# Minibinder design against a Nocardioides DUF3558 domain-containing protein

Target sequence: MPERARRLAVVLVGAVLSLTACSDDKTDPPTIDEDPPAVWNPCAGLAKPALQRAFGVDFTKEDGEPTAPRCTFTPVETGGPALDANYMLFPAGLDAAWDSMGTLAGDVEELEVEGADAARLVVKFAQGSLLVTGFVQNGDLIQMVNLVDPKPHDRALDVAGVRTVLAALSAHANEYGVS

Starting binder, 64 residues: NPPFPFNFALLSDDDVKKAFDKLKKELKEAGLEDEIDDDGGVLSPKAAKMLLRLLQDEAAKAQQ

Co-folded model of the target and the binder:
Amino acid sequence: MPERARRLAVVLVGAVLSLTACSDDKTDPPTIDEDPPAVWNPCAGLAKPALQRAFGVDFTKEDGEPTAPRCTFTPVETGGPALDANYMLFPAGLDAAWDSMGTLAGDVEELEVEGADAARLVVKFAQGSLLVTGFVQNGDLIQMVNLVDPKPHDRALDVAGVRTVLAALSAHANEYGVS
Amino acid sequence: NPPFPFNFALLSDDDVKKAFDKLKKELKEAGLEDEIDDDGGVLSPKAAKMLLRLLQDEAAKAQQ
């Protein structure tokens, strides 16, 4: 009993939850804010050196939280682009998700990404900035990349960089799979 | 009703402008005007991170 209780305690309580709920005698109901870890993490598929090569700039990479993962790359030096990656589980696929978004502003391009079921880019220019959004579908998983370059010196490099990120996200999704 | 997480494809030109205006305001209020150049296009790493978050906030509102 004690050894099994220790294993259960380790499973139920991570160091992150050190504020051990002062759960008195009440049941320990699940709270929306204290949820299980997310089922996916786009940061796991995005290596900093690969993105630095793709965009020609150095980045700081930040993973976010285990329960709400987000992958953020901010430039180390002044003047570089910034981007993030996120995801959703959407079994109906990218075509259905696209139809639900209504009218998008920007230049839309369908593209082929090895191993992906679908991929698209949206490129727009606003307020002197280049914004590039990428989407890639692998099965039930849709991953998204958002880039902003406030003073772009090489728009083609930014677009090509996002395509490289989508390929990395797709490869990772195929290797580990959500379903 | 909102089927999709935020993404920058949802942003109108006005939404992007709001994010930049908010960036400039927040930098000024924090005494961090040096984090963006006089021309408004070259951002320090901190300002770039702030802009990314402000654009995300605007994209989330755009789905409402």

All structures and binding effects described here were computed, not measured.

## The N-terminal loop and the helices

The first mutant was Leu11Tyr/Leu55Lys. In the binder's N-terminal loop, Leu11 made a backbone hydrogen bond to target Lys124, while Leu55 in helix 2 packed against target Val148. Predicted binding was weaker, and the starting design remained the parent sequence. The binder shifted, Tyr11 only grazed the target, and Lys55 found no stable partner. A charged side chain probably suited the nonpolar Val148 poorly, though either substitution could have been responsible.

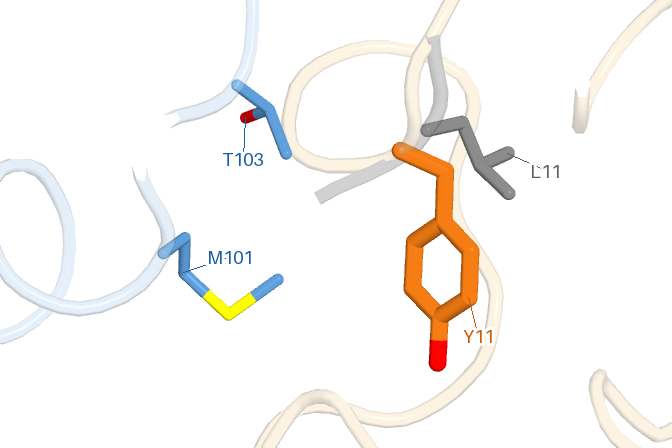
Leu11Tyr near target Met101 and Thr103, with the old binder superposed on the new pose (old side chain gray, new one orange, target residues blue). Throughout, dashed lines are the polar contacts of just the one model drawn; the text follows the consensus of the predictions, so the two can differ.

Leu10Lys/Leu55Val replaced the loop leucine resting on target Met101 and the helix leucine on target Val148. This was a much poorer predicted binder and was dropped. Lys10 still lay against Met101 and hydrogen-bonded to its backbone, but Val55 merely brushed target Leu131, and binder Phe4 left target Phe135 and Met144. Lost hydrophobic packing was a plausible cause, with the share of each substitution unknown.

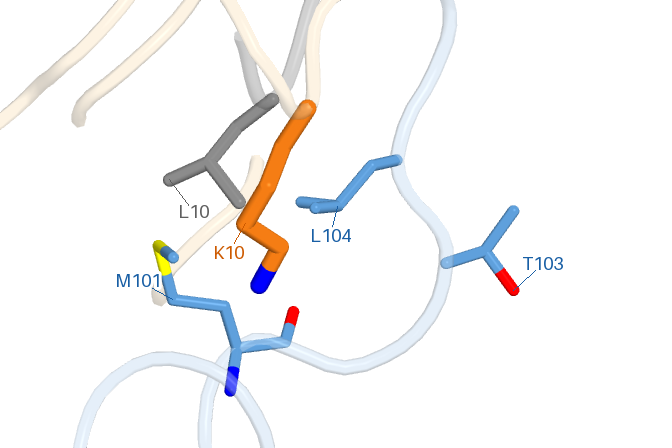
Leu10Lys beside target Met101, Thr103 and Leu104.

Asn7Leu/Phe20Tyr altered a loop residue lying on target Thr133 and Phe135 and a helix 1 residue lying on target Gln127 and Ser129. Predicted binding hardly changed, so the parent sequence stayed. Leu7 packed against target Met101, Phe135 and Met144, and the Tyr20 hydroxyl allowed a hydrogen bond to Ser129, with no net benefit.

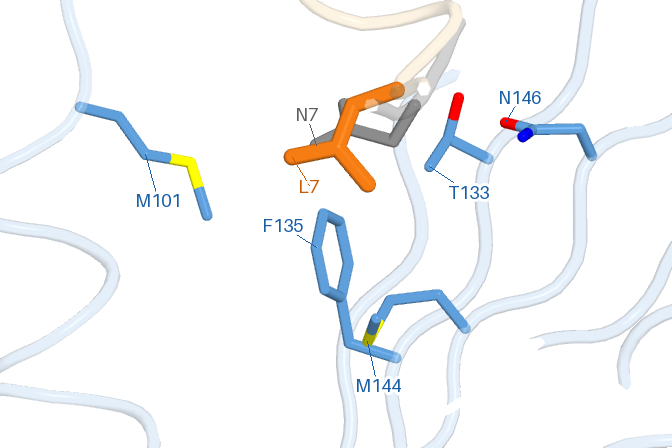
Asn7Leu among target Met101, Thr133, Phe135, Met144 and Asn146.

Asn7Leu was then tested alone, again replacing the asparagine on target Thr133 and Phe135. The modelled interface was about as good as before, and the mutant was not kept. Leucine took up the same hydrophobic patch, but binder Phe4 lost target Phe135 and Met144, and binder Leu10 lost target Met101. It seemed to take over its neighbours' contacts more than add to them.

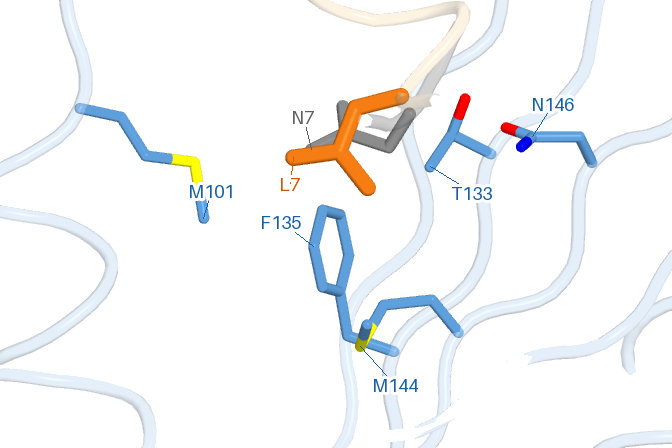
The single substitution Asn7Leu, with target Met101, Thr133, Phe135, Met144 and Asn146.

Phe6Pro removed a loop ring that packed against target Arg70. The mutant was a better predicted binder and became the parent sequence. Pro6 made only a glancing contact with target Met144, while binder Pro2 gained packing on target Met88 and binder Val16 on target Leu131. Binder Gln56 lost its hydrogen bond to Arg70. Since proline restricts the backbone, it may have helped by holding the loop in a suitable shape.

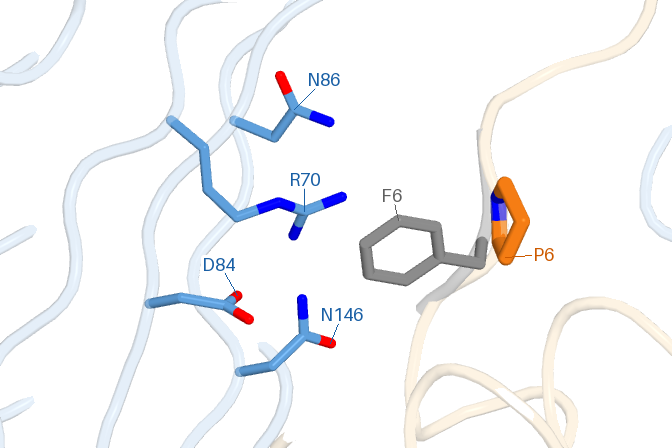
Phe6Pro with target Arg70, Asp84, Asn86 and Asn146.

Leu55Trp enlarged the helix 2 residue that, in the new parent sequence, touched target Leu131 and Val148. The modelled interface deteriorated sharply, and leucine was retained. Trp55 reached the same residues, but binder Val16 came off Leu131, Leu51 came off Val148, and Ala9 stopped packing on target Thr133. The bulky indole probably crowded its neighbours. Together with the lysine and valine mutants, this suggested a site sensitive to side-chain size and shape.

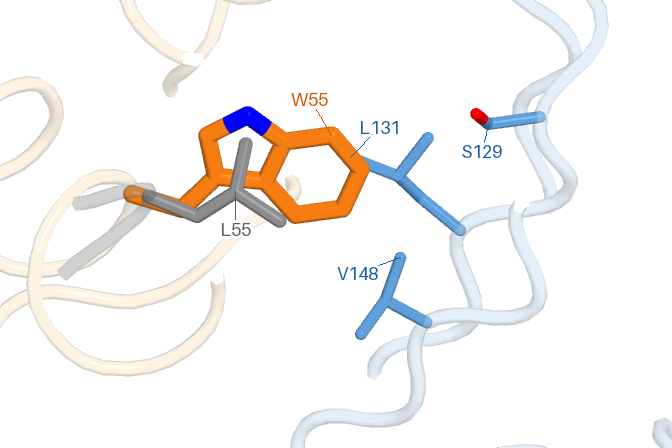
Leu55Trp against target Ser129, Leu131 and Val148.

## Helix 1 and the preceding loop

In Pro5Gln/Lys17Val, the original loop proline packed on target Met88 and Met144, and the helix 1 lysine on target Gln127. Predicted binding stayed level, and neither substitution was adopted. Gln5 kept only Met144, Val17 scarcely reached Gln127, and binder Ala9 lost a backbone hydrogen bond to target Ala105. The contacts did not explain why these losses cost so little.

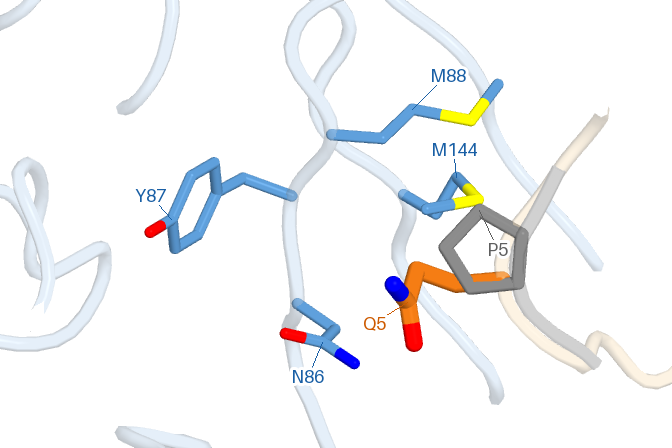
Pro5Gln near target Asn86, Tyr87, Met88 and Met144.

Phe20Lys exchanged the ring on target Gln127 and Ser129 for a flexible, charged side chain. The result was an equivalent predicted binder, leaving the parent sequence in place. Lys20 hydrogen-bonded to Ser129 and the Gln127 backbone, while binder Asp13 traded its salt bridge with target Lys124 for a hydrogen bond to Gln127. This polar edge appeared to accept either ring packing or hydrogen bonding.

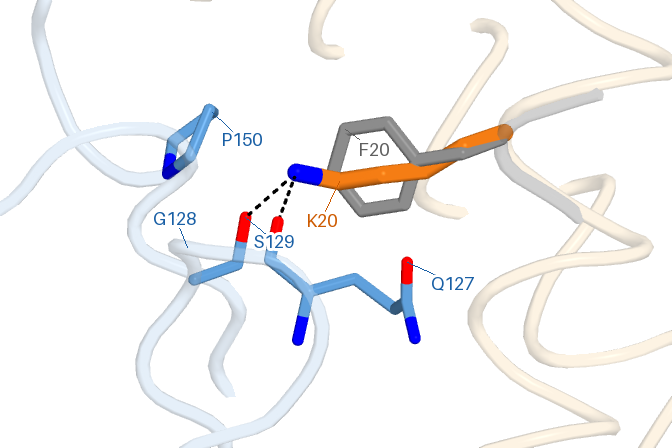
Phe20Lys beside target Gln127, Gly128, Ser129 and Pro150.

Lys17Ile/Leu51Ile changed the helix 1 contact with target Gln127 and a helix 2 contact with target Val148. The modelled interface neither improved nor deteriorated appreciably, and the pair was set aside. Ile17 still packed on Gln127, whereas Ile51 hardly met Val148. Close packing there was apparently less important at position 51 than the fit at position 55.

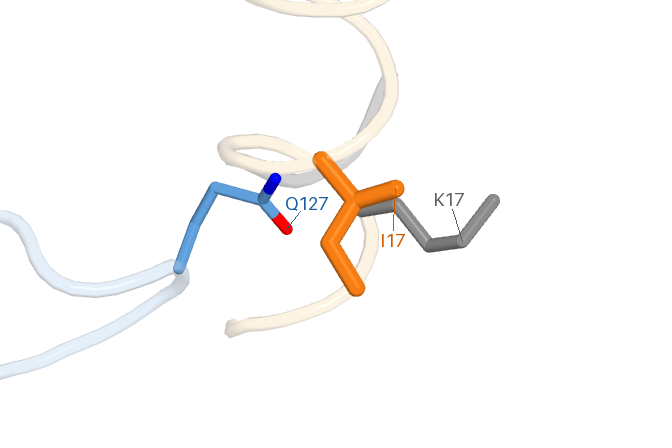
Lys17Ile next to target Gln127.

Asp13Glu lengthened the helix 1 acid that formed a salt bridge with target Lys124. Predicted binding was much the same, so aspartate stayed. Glu13 lost the bridge and only skimmed target Ala126 and Gln127, but the backbones of binder Phe8 and Ala9 gained hydrogen bonds to Lys124, which may have compensated.

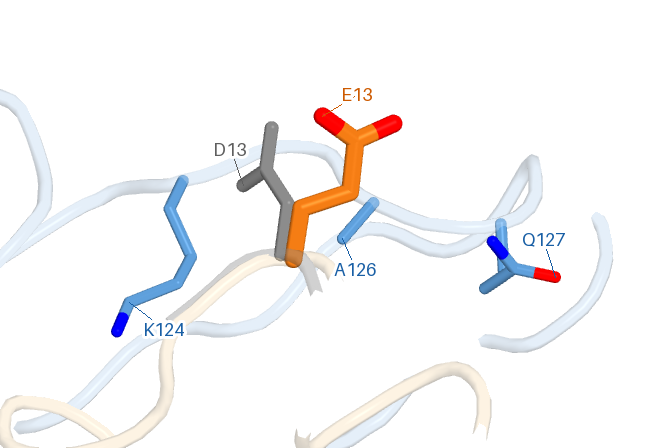
Asp13Glu with target Lys124, Ala126 and Gln127.

## Side chains along both helices

Arg53Asp reversed the charge of a helix 2 residue with no lasting target contact. The mutant was a comparable predicted binder and was not carried forward. Asp53 formed a salt bridge with target Arg70, but binder Lys49 lost its bridge to target Glu62 and sat near the like-charged Arg70. The electrostatic gains and losses probably cancelled.

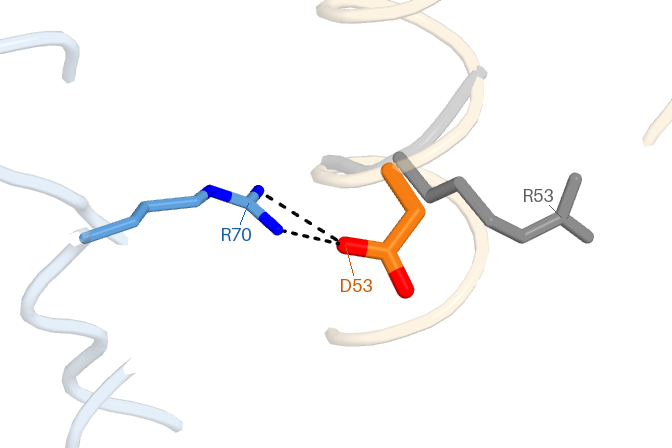
Arg53Asp and target Arg70.

Lys17Arg kept the positive charge on the binder residue lying against target Gln127. No real change in predicted binding followed, and lysine was retained. Arg17 packed on the same glutamine, and its guanidinium group found no new partner.

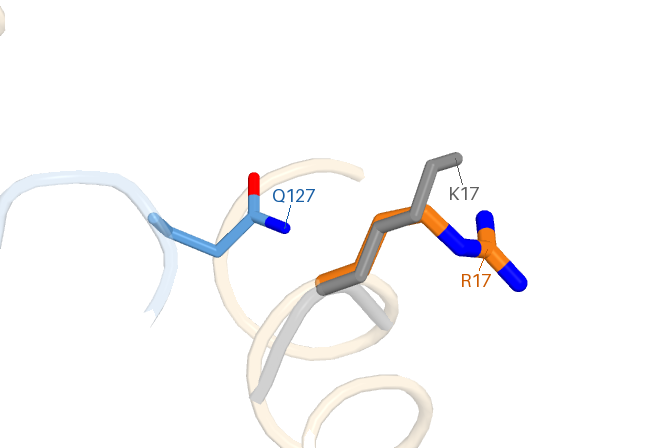
Lys17Arg alongside target Gln127.

Lys17Tyr offered target Gln127 an aromatic ring in place of that lysine. The modelled interface held steady, as did the parent sequence. Tyr17 also simply rested on Gln127. With basic, branched and aromatic residues all tolerated, position 17 seemed to contribute little specificity.

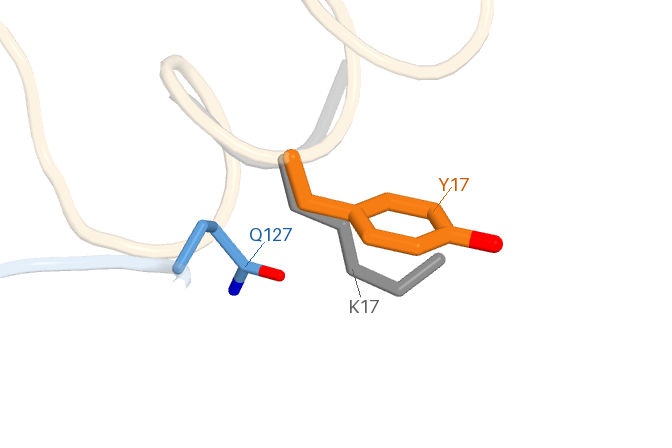
Lys17Tyr alongside target Gln127.

Asp13Glu/Leu52Met altered the salt-bridge partner of target Lys124 and the helix 2 leucine on target Ala82 and Leu83. Predicted binding was essentially unchanged, and the mutant was not kept. Glu13 again gave up the bridge as the binder's loop backbone bonded to Lys124. Met52 preserved the leucine's packing and extended to target Asp84, suggesting room for a longer nonpolar side chain.

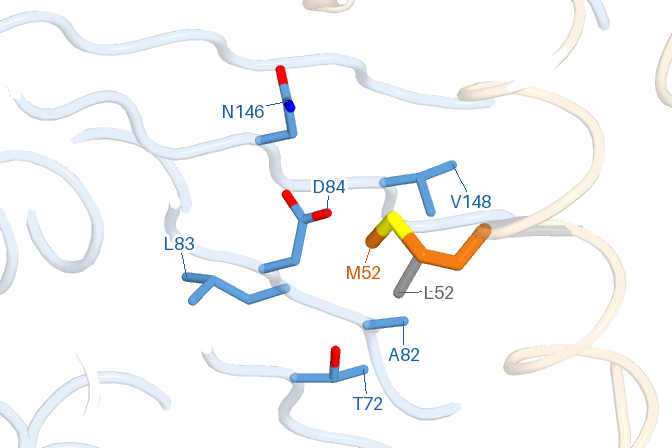
Leu52Met among target Thr72, Ala82, Leu83, Asp84, Asn146 and Val148.

## Helix 2 and the binder's loops

Phe4Tyr/Leu52Phe changed the leucine on target Ala82 and Leu83 along with the loop ring nestled among target Met88, Ala97, Met101, Phe135, Ile142 and Met144. It was neither a better nor a poorer predicted binder, and the parent sequence stood. Tyr4 instead packed on target Met88 and Phe90 and hydrogen-bonded to Ser100, perhaps because its hydroxyl needed a polar partner. Phe52 added target Asp84, Asn146 and Val148, which may have offset the reduced packing at position 4.

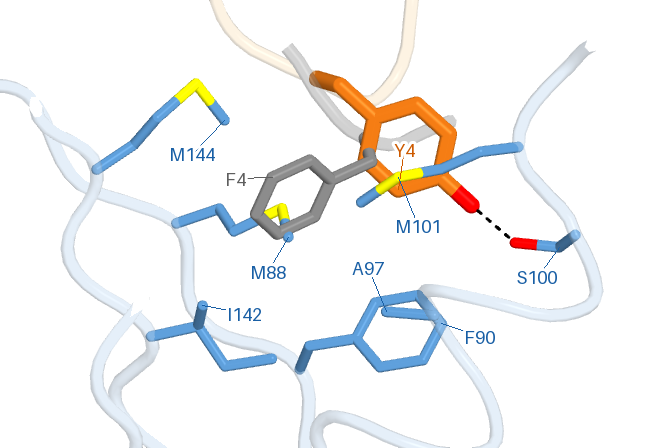
Phe4Tyr with target Met88, Phe90, Ala97, Ser100, Met101, Ile142 and Met144.

Asn7Leu/Ala48Ser replaced the loop asparagine, now on target Thr133, Phe135 and Met144, and a helix 2 alanine on target Pro75. The modelled interface improved, making this the new parent sequence. Leu7 packed on target Met101, Phe135 and Met144, binder Phe4 shifted its packing toward target Ser100, and the Pro6 backbone hydrogen-bonded to target Asn146. Ser48 only lightly touched target Pro75 and Ala82. Leucine may have fitted better beside Pro6 than beside Phe6, but neither substitution was tested alone in this background, so the credit could not be assigned.

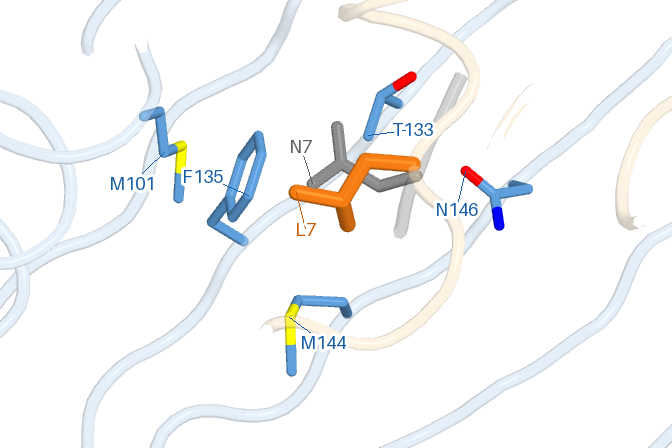
Asn7Leu in the Asn7Leu/Ala48Ser mutant, with target Met101, Thr133, Phe135, Met144 and Asn146.

Gly40Ala added a methyl group in the loop before helix 2, where glycine just grazed target Pro150. Predicted binding remained similar, and glycine stayed. Ala40 made only faint contact with target Lys151, and binder Val42 and Ser48 gained packing on target Thr78 and Pro75, respectively. Position 40 was probably too peripheral to matter much.

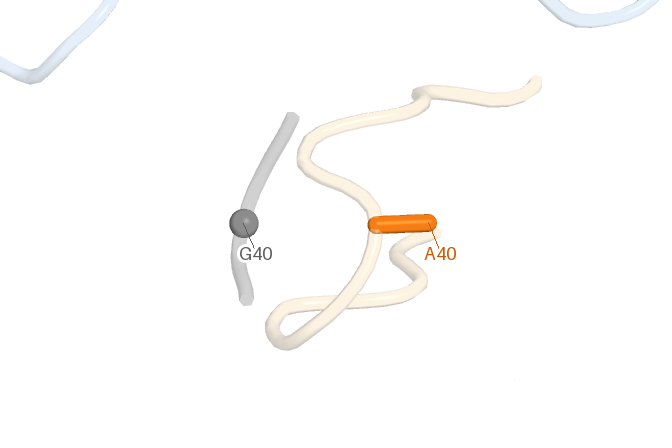
Gly40Ala with the old binder superposed on the new pose and no target residue near enough to be drawn.

Gly41Ser/Arg53Asp changed a loop glycine at the fringe of target Pro150 and Lys151 and the helix 2 arginine that had no steady partner. The modelled interface was on a par with that of the parent sequence, which was kept. Ser41 packed on Lys151 and Asp53 again paired with target Arg70, while binder Phe4 lost target Ser100. Such polar contacts may have gained little over interactions with water.

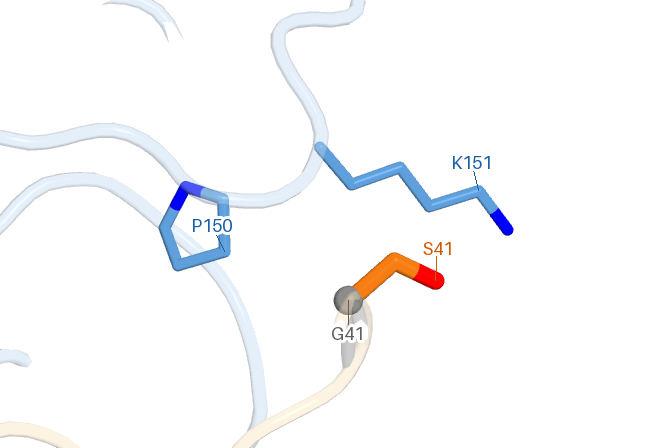
Gly41Ser near target Pro150 and Lys151.

## The complex and the target's preferences

The best design was Phe6Pro/Asn7Leu/Ala48Ser, a better predicted binder than the starting design, with a confidently modelled interface.

Final sequence: NPPFPPLFALLSDDDVKKAFDKLKKELKEAGLEDEIDDDGGVLSPKASKMLLRLLQDEAAKAQQ

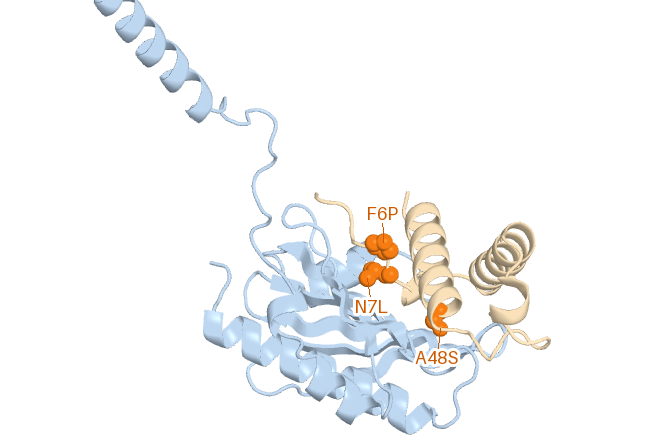
The whole final complex, with the target pale blue, the binder pale orange and side chains that differ from the start as orange spheres.

The predictions favored a largely hydrophobic N-terminal loop on the binder. Phe4, Pro5 and Leu7 covered the target patch formed by Met88, Met101, Phe135 and Met144. Binder Phe8, never varied, packed on target Leu131, Leu147 and Val148, and the loop's backbone hydrogen-bonded to target Ala105, Lys124, Thr133 and Asn146. Proline in place of Phe6 was the only substitution to improve predicted binding on its own, and Leu7 was favored only in combination with Pro6 and Ser48.

On helix 2, the predictions favored a medium-sized aliphatic residue, leucine, at position 55 against target Val148. Tryptophan there was strongly disfavored, and Lys55 and Val55 appeared only in poorer predicted binders, as did their respective partners Tyr11 and Lys10, so all were best avoided. Position 52 was more accommodating, taking leucine, methionine or phenylalanine over target Ala82 and Leu83.

Binder positions 13, 17 and 20, facing target Lys124 to Ser129, tolerated every substitution tried. Neither new hydrogen bonds there nor a salt bridge from position 53 to target Arg70 strengthened predicted binding. Overall, the predictions favored a well-shaped loop and snug nonpolar packing over extra polar contacts at the rim.